# Substitutions in a nanobody designed against a PIN domain protein

Target, a PIN domain-containing protein from Candidatus Kaiserbacteria: MESSRPEIILDSNVWIALFHEEDSQHDKACKLFDEITEHILVPEYVLIEVASVLKNYKRNAEALAFVRTTLENTVTLLPAGVLAHEAGALFCERNDRLTFIDTALLVLSREYRIITFDKALAKAMASV

Starting nanobody: EVQLVESGGGLVQAGGSLRLSCVASGITIDGHALAWYRQPPGNERDWVATIRYGETRYADSVKGRFTVSRDNAKNTLYLQMNSLEPEDTATYYCWDKWISIWGQGTLVTVSS

Here is the predicted structure of the unmutated complex.
């Protein structure tokens, strides 16, 4: 199949909002998700963070559903290992408040459209 | 090969009902986020309804009239459309949001 379809990455905070009905951004995340027809890519760092955060919120069933779905062989899961070197170098170079995962997404934003509810990350992506 | 095949479209009078089916092959739809979209003649595709883990959502224009559901044993997504209006005339597509594939569409025509 051709790979010319538009591609999109959702930041962890979008996924968390989508799966956590009580999140203040839940309705916004749902409306966004309803309209997405781009091919969704999931970085391994995002998988890890979302699963961990949903468990911390006691959203066990949602965490399991997210993990099971993202690990299906038809879902595009971007590997962490290759990304870690470039994200790590940039993280050590930057002296700001972006997390390692935010920095990894910043690196990915050079190739992929990233959707985030984090204003600091959005600002950093616009400056690149 | 992964495929989604829609069926159940046709010509129906305003006020009538139709049930659309979307049969998946090559994947198991259990746990997937699935959606119905429609494309009215000469217009862009519009979102109609989403079913995902623990939630169903509907566009305002169909809320209360349309119901999305799935039968995991038959690997099938459904759209029950009641109280149909001429503005519901469109080609209806199913979409799997996780693997980003469309079906071929099924035409629904609602006459006044």
């Amino acid at each position: 199949m051709e790979s010319s379809r538009p591609e999109i990455i959702l930041d962890s905070n979008v996924w968390i909002a989508l799966f956590h009905e009580e999140d203040s951004q839940h309705d916004k995340a749902c409306k966004l998700f309803d309209e997405i027809t781009e091919h969704i890519l999931v970085p391994e760092y995002v998988l890890i963070e979302v699963a961990s955060v949903l468990k911390n919120y006691k959203r066990n069933a949602e965490a399991l559903a997210f993990v099971r779905t993202t690990l299906e062989n038809t879902v595009t899961l971007l590997p962490a290992g290759v990304l870690a070197h470039e994200a790590g170098a940039l993280f050590c170079e930057r002296n700001d408040r972006l997390t390692f995962i935010d920095t990894a997404l910043l690196v990915l934003s050079r190739e992929y459209r990233i959707i985030t509810f984090d204003k600091a990350l959005a600002k950093a992506m616009a400056s690149v | 090969e992964v495929q989604l095949v829609e069926s159940g479209g046709g010509l129906v009078q305003a006020g009538g009902s139709l049930r659309l089916s979307c049969v998946a092959s090559g994947i198991t739809i259990d746990g997937h986020a699935l959606a119905w979209y429609r494309q009215p003649p000469g217009n862009e595709r519009d979102w109609v309804a989403t079913i995902r883990y623990g939630e169903t959502r509907y566009a305002d224009s169909v809320k209360g009239r349309f119901t999305v559901s799935r039968d995991n044993a038959k690997n099938t997504l459904y759209l029950q459309m009641n109280s149909l209006e001429p503005e519901d005339t469109a080609t209806y597509y199913c979409w799997d949001k996780w693997i980003s594939i469309w079906g071929q569409g099924t035409l629904v025509t609602v006459s006044s």

The site spans target helices carrying Leu18, Phe33, Asp34 and Thr69, and a loop around Thr37 and His39. The binder meets it with all three CDR loops and part of its framework. Numbering is sequential along each chain and follows no antibody scheme.

All structures and binding effects here are computed, and would need experiments to confirm them. Each trial alters the incumbent, the best binder so far, and is compared with it.

1. What is Thr50Arg predicted to do to binding? Result: It impairs it greatly. In CDR2, Thr50 hydrogen-bonds to target Asp34. Arginine offers a complementary charge but may be too long for the space. The variant cannot be placed reliably on the target, so this is only an inference.

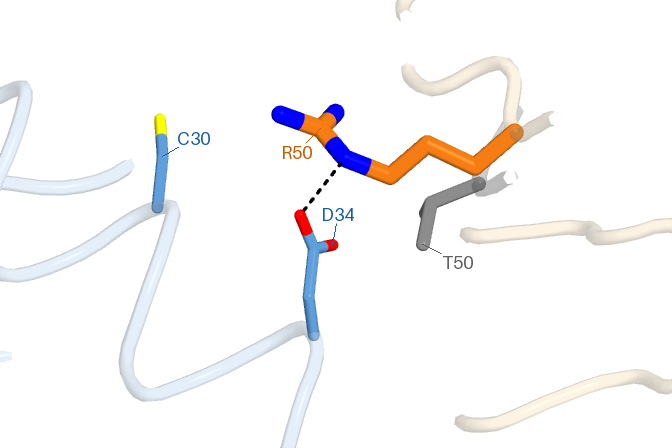
Thr50Arg near target Cys30 and Asp34, with the old side chain gray, the new one orange and target residues blue. Each close-up shows one of several predicted models, with close polar atoms joined by dashes; a bond that most other predictions lack is treated as absent in the text.

2. In what direction, if any, does Gly31Leu move predicted binding? Result: Downward. The backbone of Gly31 in CDR1 hydrogen-bonds to target Thr69. Adding a side chain may hinder that approach, though leucine's contacts are uncertain.

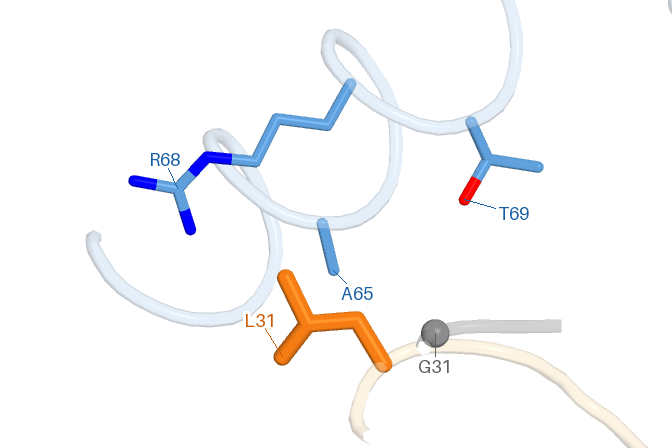
Gly31Leu near target Ala65, Arg68 and Thr69.

3. Does Ala33Leu strengthen modelled binding? Result: No, it gets much weaker. Binder Ala33, in CDR1, rests against target Phe33. No dependable arrangement emerges with leucine, perhaps because there is little room beyond a methyl group.

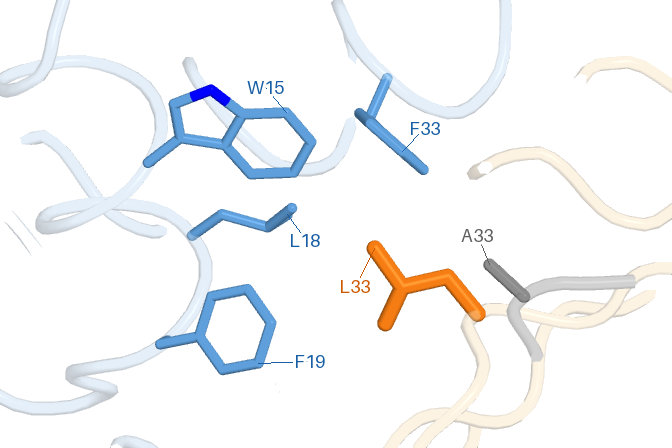
Ala33Leu with target Trp15, Leu18, Phe19 and Phe33.

4. Is the Arg52Leu variant predicted to bind more strongly or weakly than the incumbent? Result: More strongly. Arg52 in CDR2 touches target Leu18 and Phe33 and hydrogen-bonds to the Leu18 backbone. Leucine lies against target Leu18 and Phe19. The gain comes despite losses elsewhere, including binder Arg57's salt bridge to target Asp27, suggesting that this hydrophobic patch disfavors a charged side chain. Leu52 is carried forward.

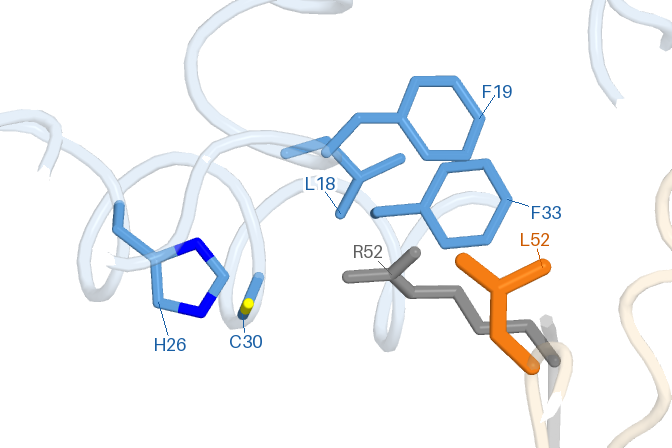
Arg52Leu with target Leu18, Phe19 and Phe33.

5. What are Leu52Glu and Ser100Asn expected to do to binding? Result: They impair it severely. Leu52 contacts target Leu18 and Phe19, while Ser100 in CDR3 hydrogen-bonds to target Arg5 and His39. A charge at the hydrophobic patch could be costly, but the variant's placement is unresolved and neither substitution is isolated.

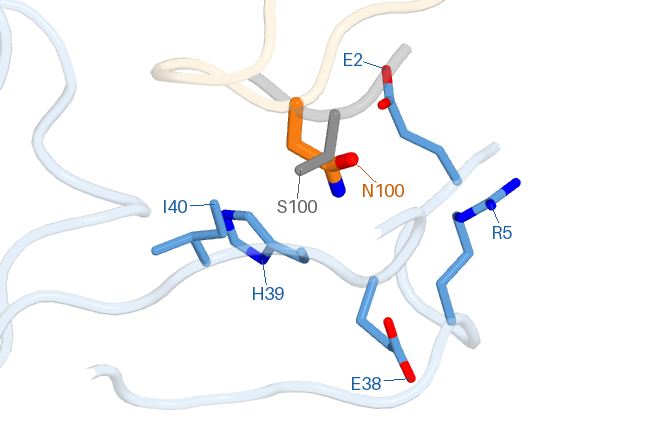
Ser100Asn near target Arg5, Glu38 and His39.

6. Which way, if at all, do Ala33Asn and Ile99Val move computed binding? Result: Sharply downward. Binder Ala33 meets target Phe33, whereas Ile99 in CDR3 only grazes target Arg5 and His39. A larger, polar residue may suit the aromatic ring poorly, but the new contacts are unknown and either change could be responsible.

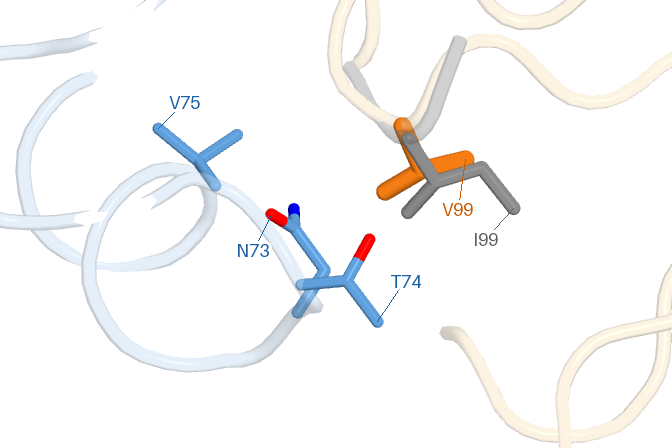
Ile99Val near target Asn73, Thr74 and Val75.

7. Do Tyr53Leu and Ser100His strengthen predicted binding? Result: No, it stays about the same. In CDR2, Leu53 keeps tyrosine's contacts with target Phe19 and Ala65 and adds Glu62. His100 loses serine's hydrogen bonds but lies against target Arg5, Glu38 and His39. Gains and losses may cancel, and the incumbent stays.

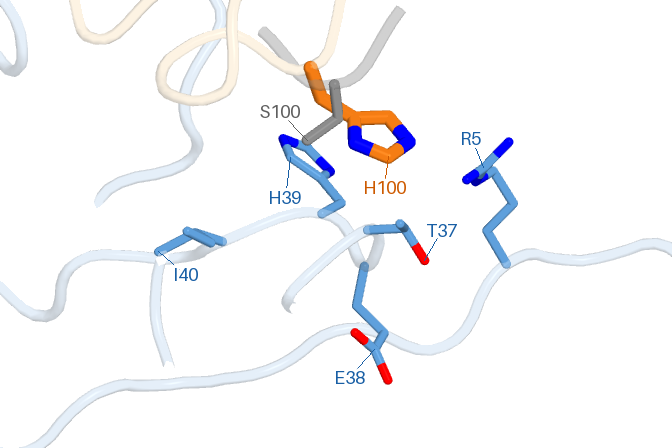
Ser100His with target Arg5, Glu38 and His39.

8. Is the variant with Tyr53Phe and Ser100Arg a stronger or weaker predicted binder? Result: Far weaker. Residue 53, beside target Phe19 and Ala65, loses its hydroxyl, and residue 100 gains a positive charge that target Arg5 might repel. Without a trustworthy model of the complex, the cause remains open.

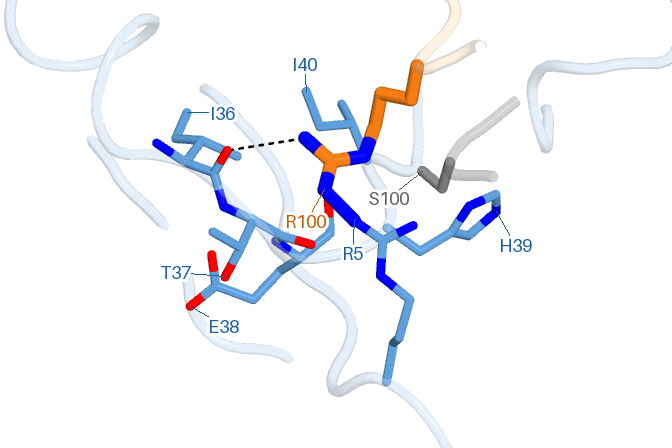
Ser100Arg near target Arg5, Thr37 and His39.

9. What do Tyr53Val and Glu55Lys do to modelled binding? Result: They improve it. Residue 53 trades contacts with target Phe19 and Ala65 for Ala61 and Glu62. Also in CDR2, Glu55 sits near the like-charged target Glu21, whereas Lys55 forms a salt bridge with it, though close to target Arg59. Turning repulsion into attraction plausibly helps, but valine's share is unknown. Both substitutions are kept.

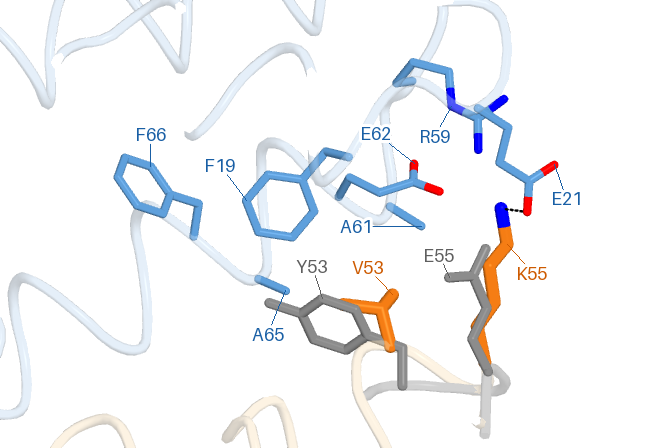
Tyr53Val and Glu55Lys with target Glu21, Arg59, Ala61 and Glu62.

10. In what direction, if any, does Trp98Phe move predicted binding? Result: It roughly stays put. Both rings at this CDR3 position press against target Trp15 and Thr69. Phenylalanine exchanges target Phe33 for Phe66 and drops a hydrogen bond to Thr69, so aromatic packing may matter more than that bond. Trp98 remains.

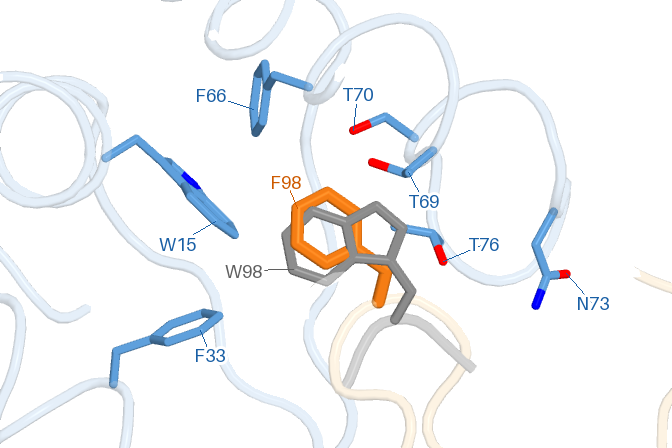
Trp98Phe with target Trp15, Phe33, Phe66 and Thr69.

11. Does Leu52Gly strengthen computed binding? Result: No, it is about unchanged. Glycine gives up target Leu18 and Phe19, and binder Lys55 loses its salt bridge, but binder Val53 now reaches target Leu18 and Phe33. This neighbor may compensate, and the gain in trial 4 may owe more to removing arginine than to adding leucine. Leu52 stays.

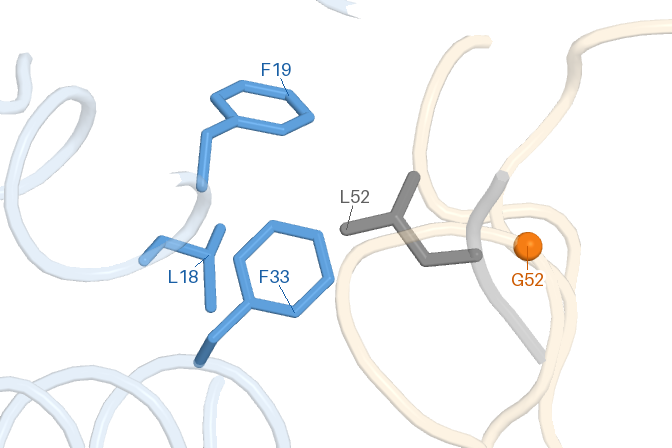
Leu52Gly near target Leu18, Phe19 and Phe33.

12. Is the variant with Trp95Tyr and Ile101Tyr expected to be a stronger or weaker binder? Result: Stronger. In CDR3, Tyr95 preserves tryptophan's packing against target Thr37 and adds a hydrogen bond to its backbone. Residue 101 has no consistent target contact before or after. The new bond is a plausible reason, although only the pair is tested. Both enter the incumbent.

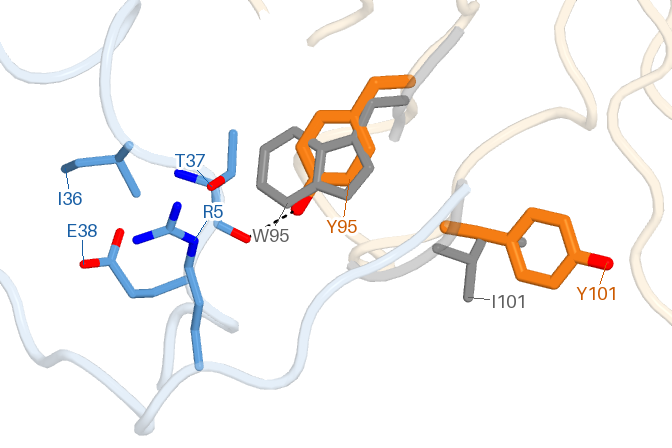
Trp95Tyr and Ile101Tyr with target Arg5, Ile36, Thr37 and Glu38.

13. What are Lys55Arg and Ile99Leu predicted to do to binding? Result: They impair it. Arg55 retains the salt bridge to target Glu21, adds one to Glu62 and hydrogen-bonds to the Leu18 backbone, while lying near target Arg59. Leu99 brushes the target where isoleucine makes no lasting contact. These contacts do not readily explain the decline.

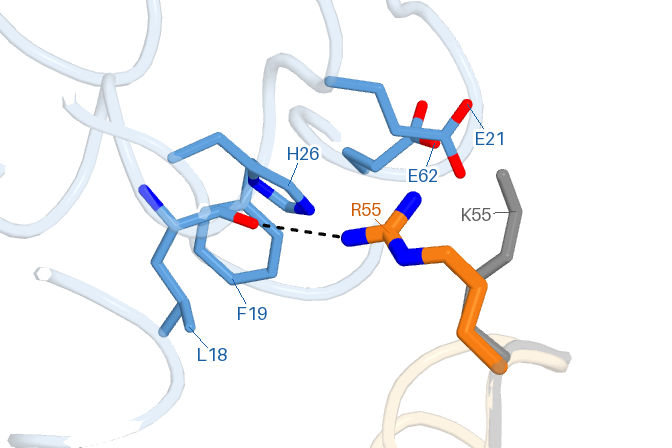
Lys55Arg with target Leu18, Glu21 and Glu62.

14. Which way, if at all, do Val53Asp and Ser100Arg move modelled binding? Result: Steeply downward. Val53 touches target Glu62, and aspartate puts a like charge beside it. Arg100 keeps serine's hydrogen bonding and packing with target His39. Repulsion is a reasonable suspect, but Arg100 also features in the large loss of trial 8.

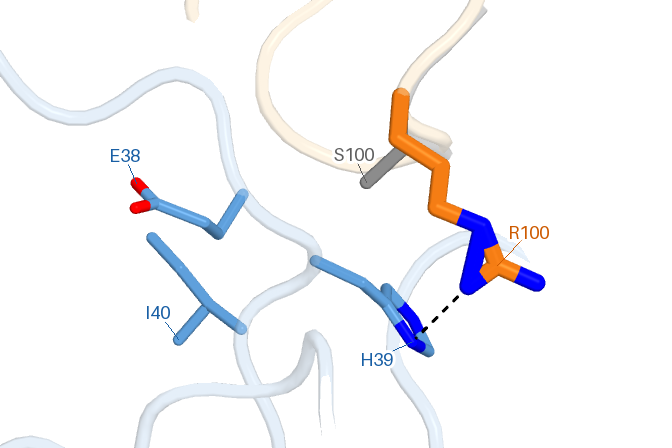
Ser100Arg near target Glu38, His39 and Ile40.

15. Does Arg57Gln strengthen predicted binding? Result: No, it gets weaker. Either residue at this CDR2 position lies against target Cys30 and Asp34, but glutamine replaces the Asp34 salt bridge with a hydrogen bond. Binder Lys55 also loses its bridge to target Glu21. Charge pairing therefore appears valuable here.

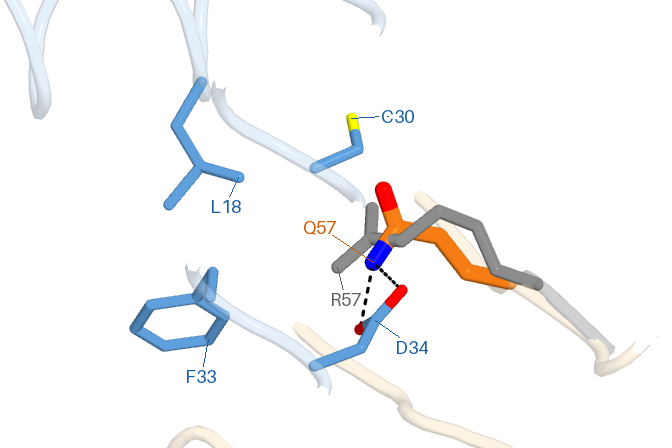
Arg57Gln with target Cys30, Phe33 and Asp34.

16. Is the Ser100Leu variant computed to be a stronger or weaker binder than the incumbent? Result: Much weaker. Leucine still touches target His39 but lacks serine's hydrogen bond to it. Since the bulky His100 of trial 7 also lacks that bond with no net penalty, leucine's branched, nonpolar shape may be the difficulty beside this polar loop.

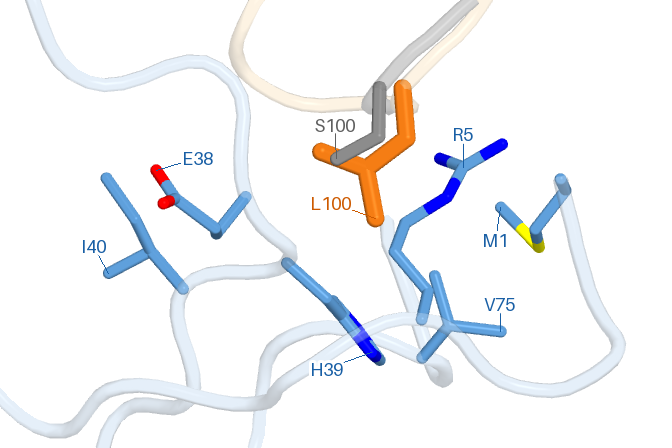
Ser100Leu near target Arg5, Glu38 and His39.

17. What do Thr50Arg and Arg57Leu do to predicted binding? Result: They impair it greatly. Arg50 replaces threonine's hydrogen bond to target Asp34 with a salt bridge, while Leu57 loses Asp34 and keeps only target Cys30. Together with trial 1, this suggests that the position supplying the charge matters.

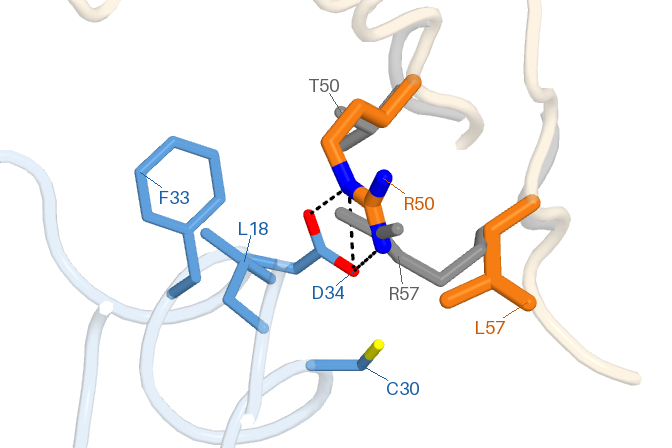
Thr50Arg and Arg57Leu with target Cys30, Phe33 and Asp34.

18. In what direction, if any, does Ser100Ala move expected binding? Result: It stays about level. Alanine loses the hydrogen bond to target His39 but remains against it, and its backbone hydrogen-bonds to target Arg5. Serine's hydroxyl thus seems dispensable. The incumbent stands.

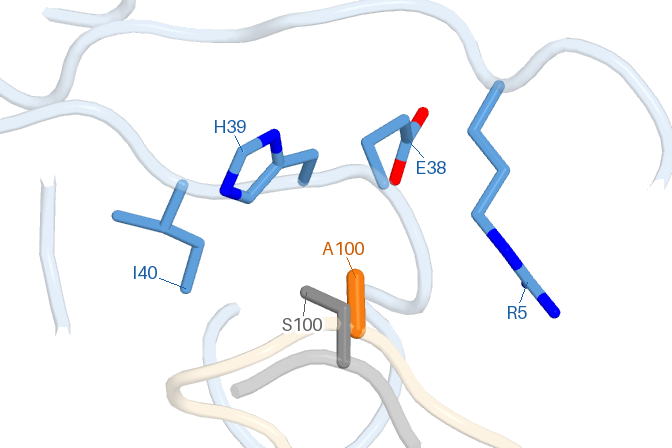
Ser100Ala near target Arg5, Glu38 and His39.

The best design overall comes from trial 12 and carries Arg52Leu, Tyr53Val, Glu55Lys, Trp95Tyr and Ile101Tyr. It is predicted to bind far better than the starting nanobody, with a confidently modelled interface.

Final nanobody: EVQLVESGGGLVQAGGSLRLSCVASGITIDGHALAWYRQPPGNERDWVATILVGKTRYADSVKGRFTVSRDNAKNTLYLQMNSLEPEDTATYYCYDKWISYWGQGTLVTVSS

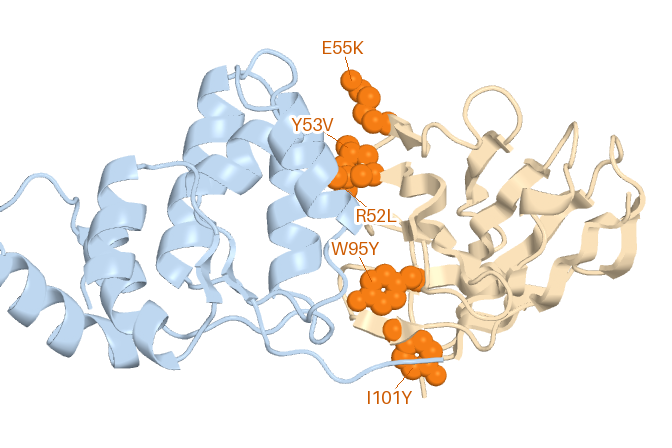
The final complex, with the target pale blue, the binder pale orange and side chains that differ from the start as orange spheres.

The predictions favor a binder that meets target Asp34 with Thr50 and a positive Arg57, and offers the hydrophobic surface a small Ala33, an uncharged residue 52 and an aromatic residue 98. They also favor Val53 with Lys55, facing target Glu62 and Glu21, and Tyr95, at target Thr37, with Tyr101, though each is supported only as a pair. Serine or alanine suits position 100. Binder His32, Tyr37, Trp47, Lys97 and Trp102 complete the interface but are untested.

The predictions disfavor leucine at binder positions 31, 33 and 100, arginine at 50 and 52, and glutamine at 57. Acids at 52 or 53 and arginine at 100 are also suspect, though seen only alongside other substitutions.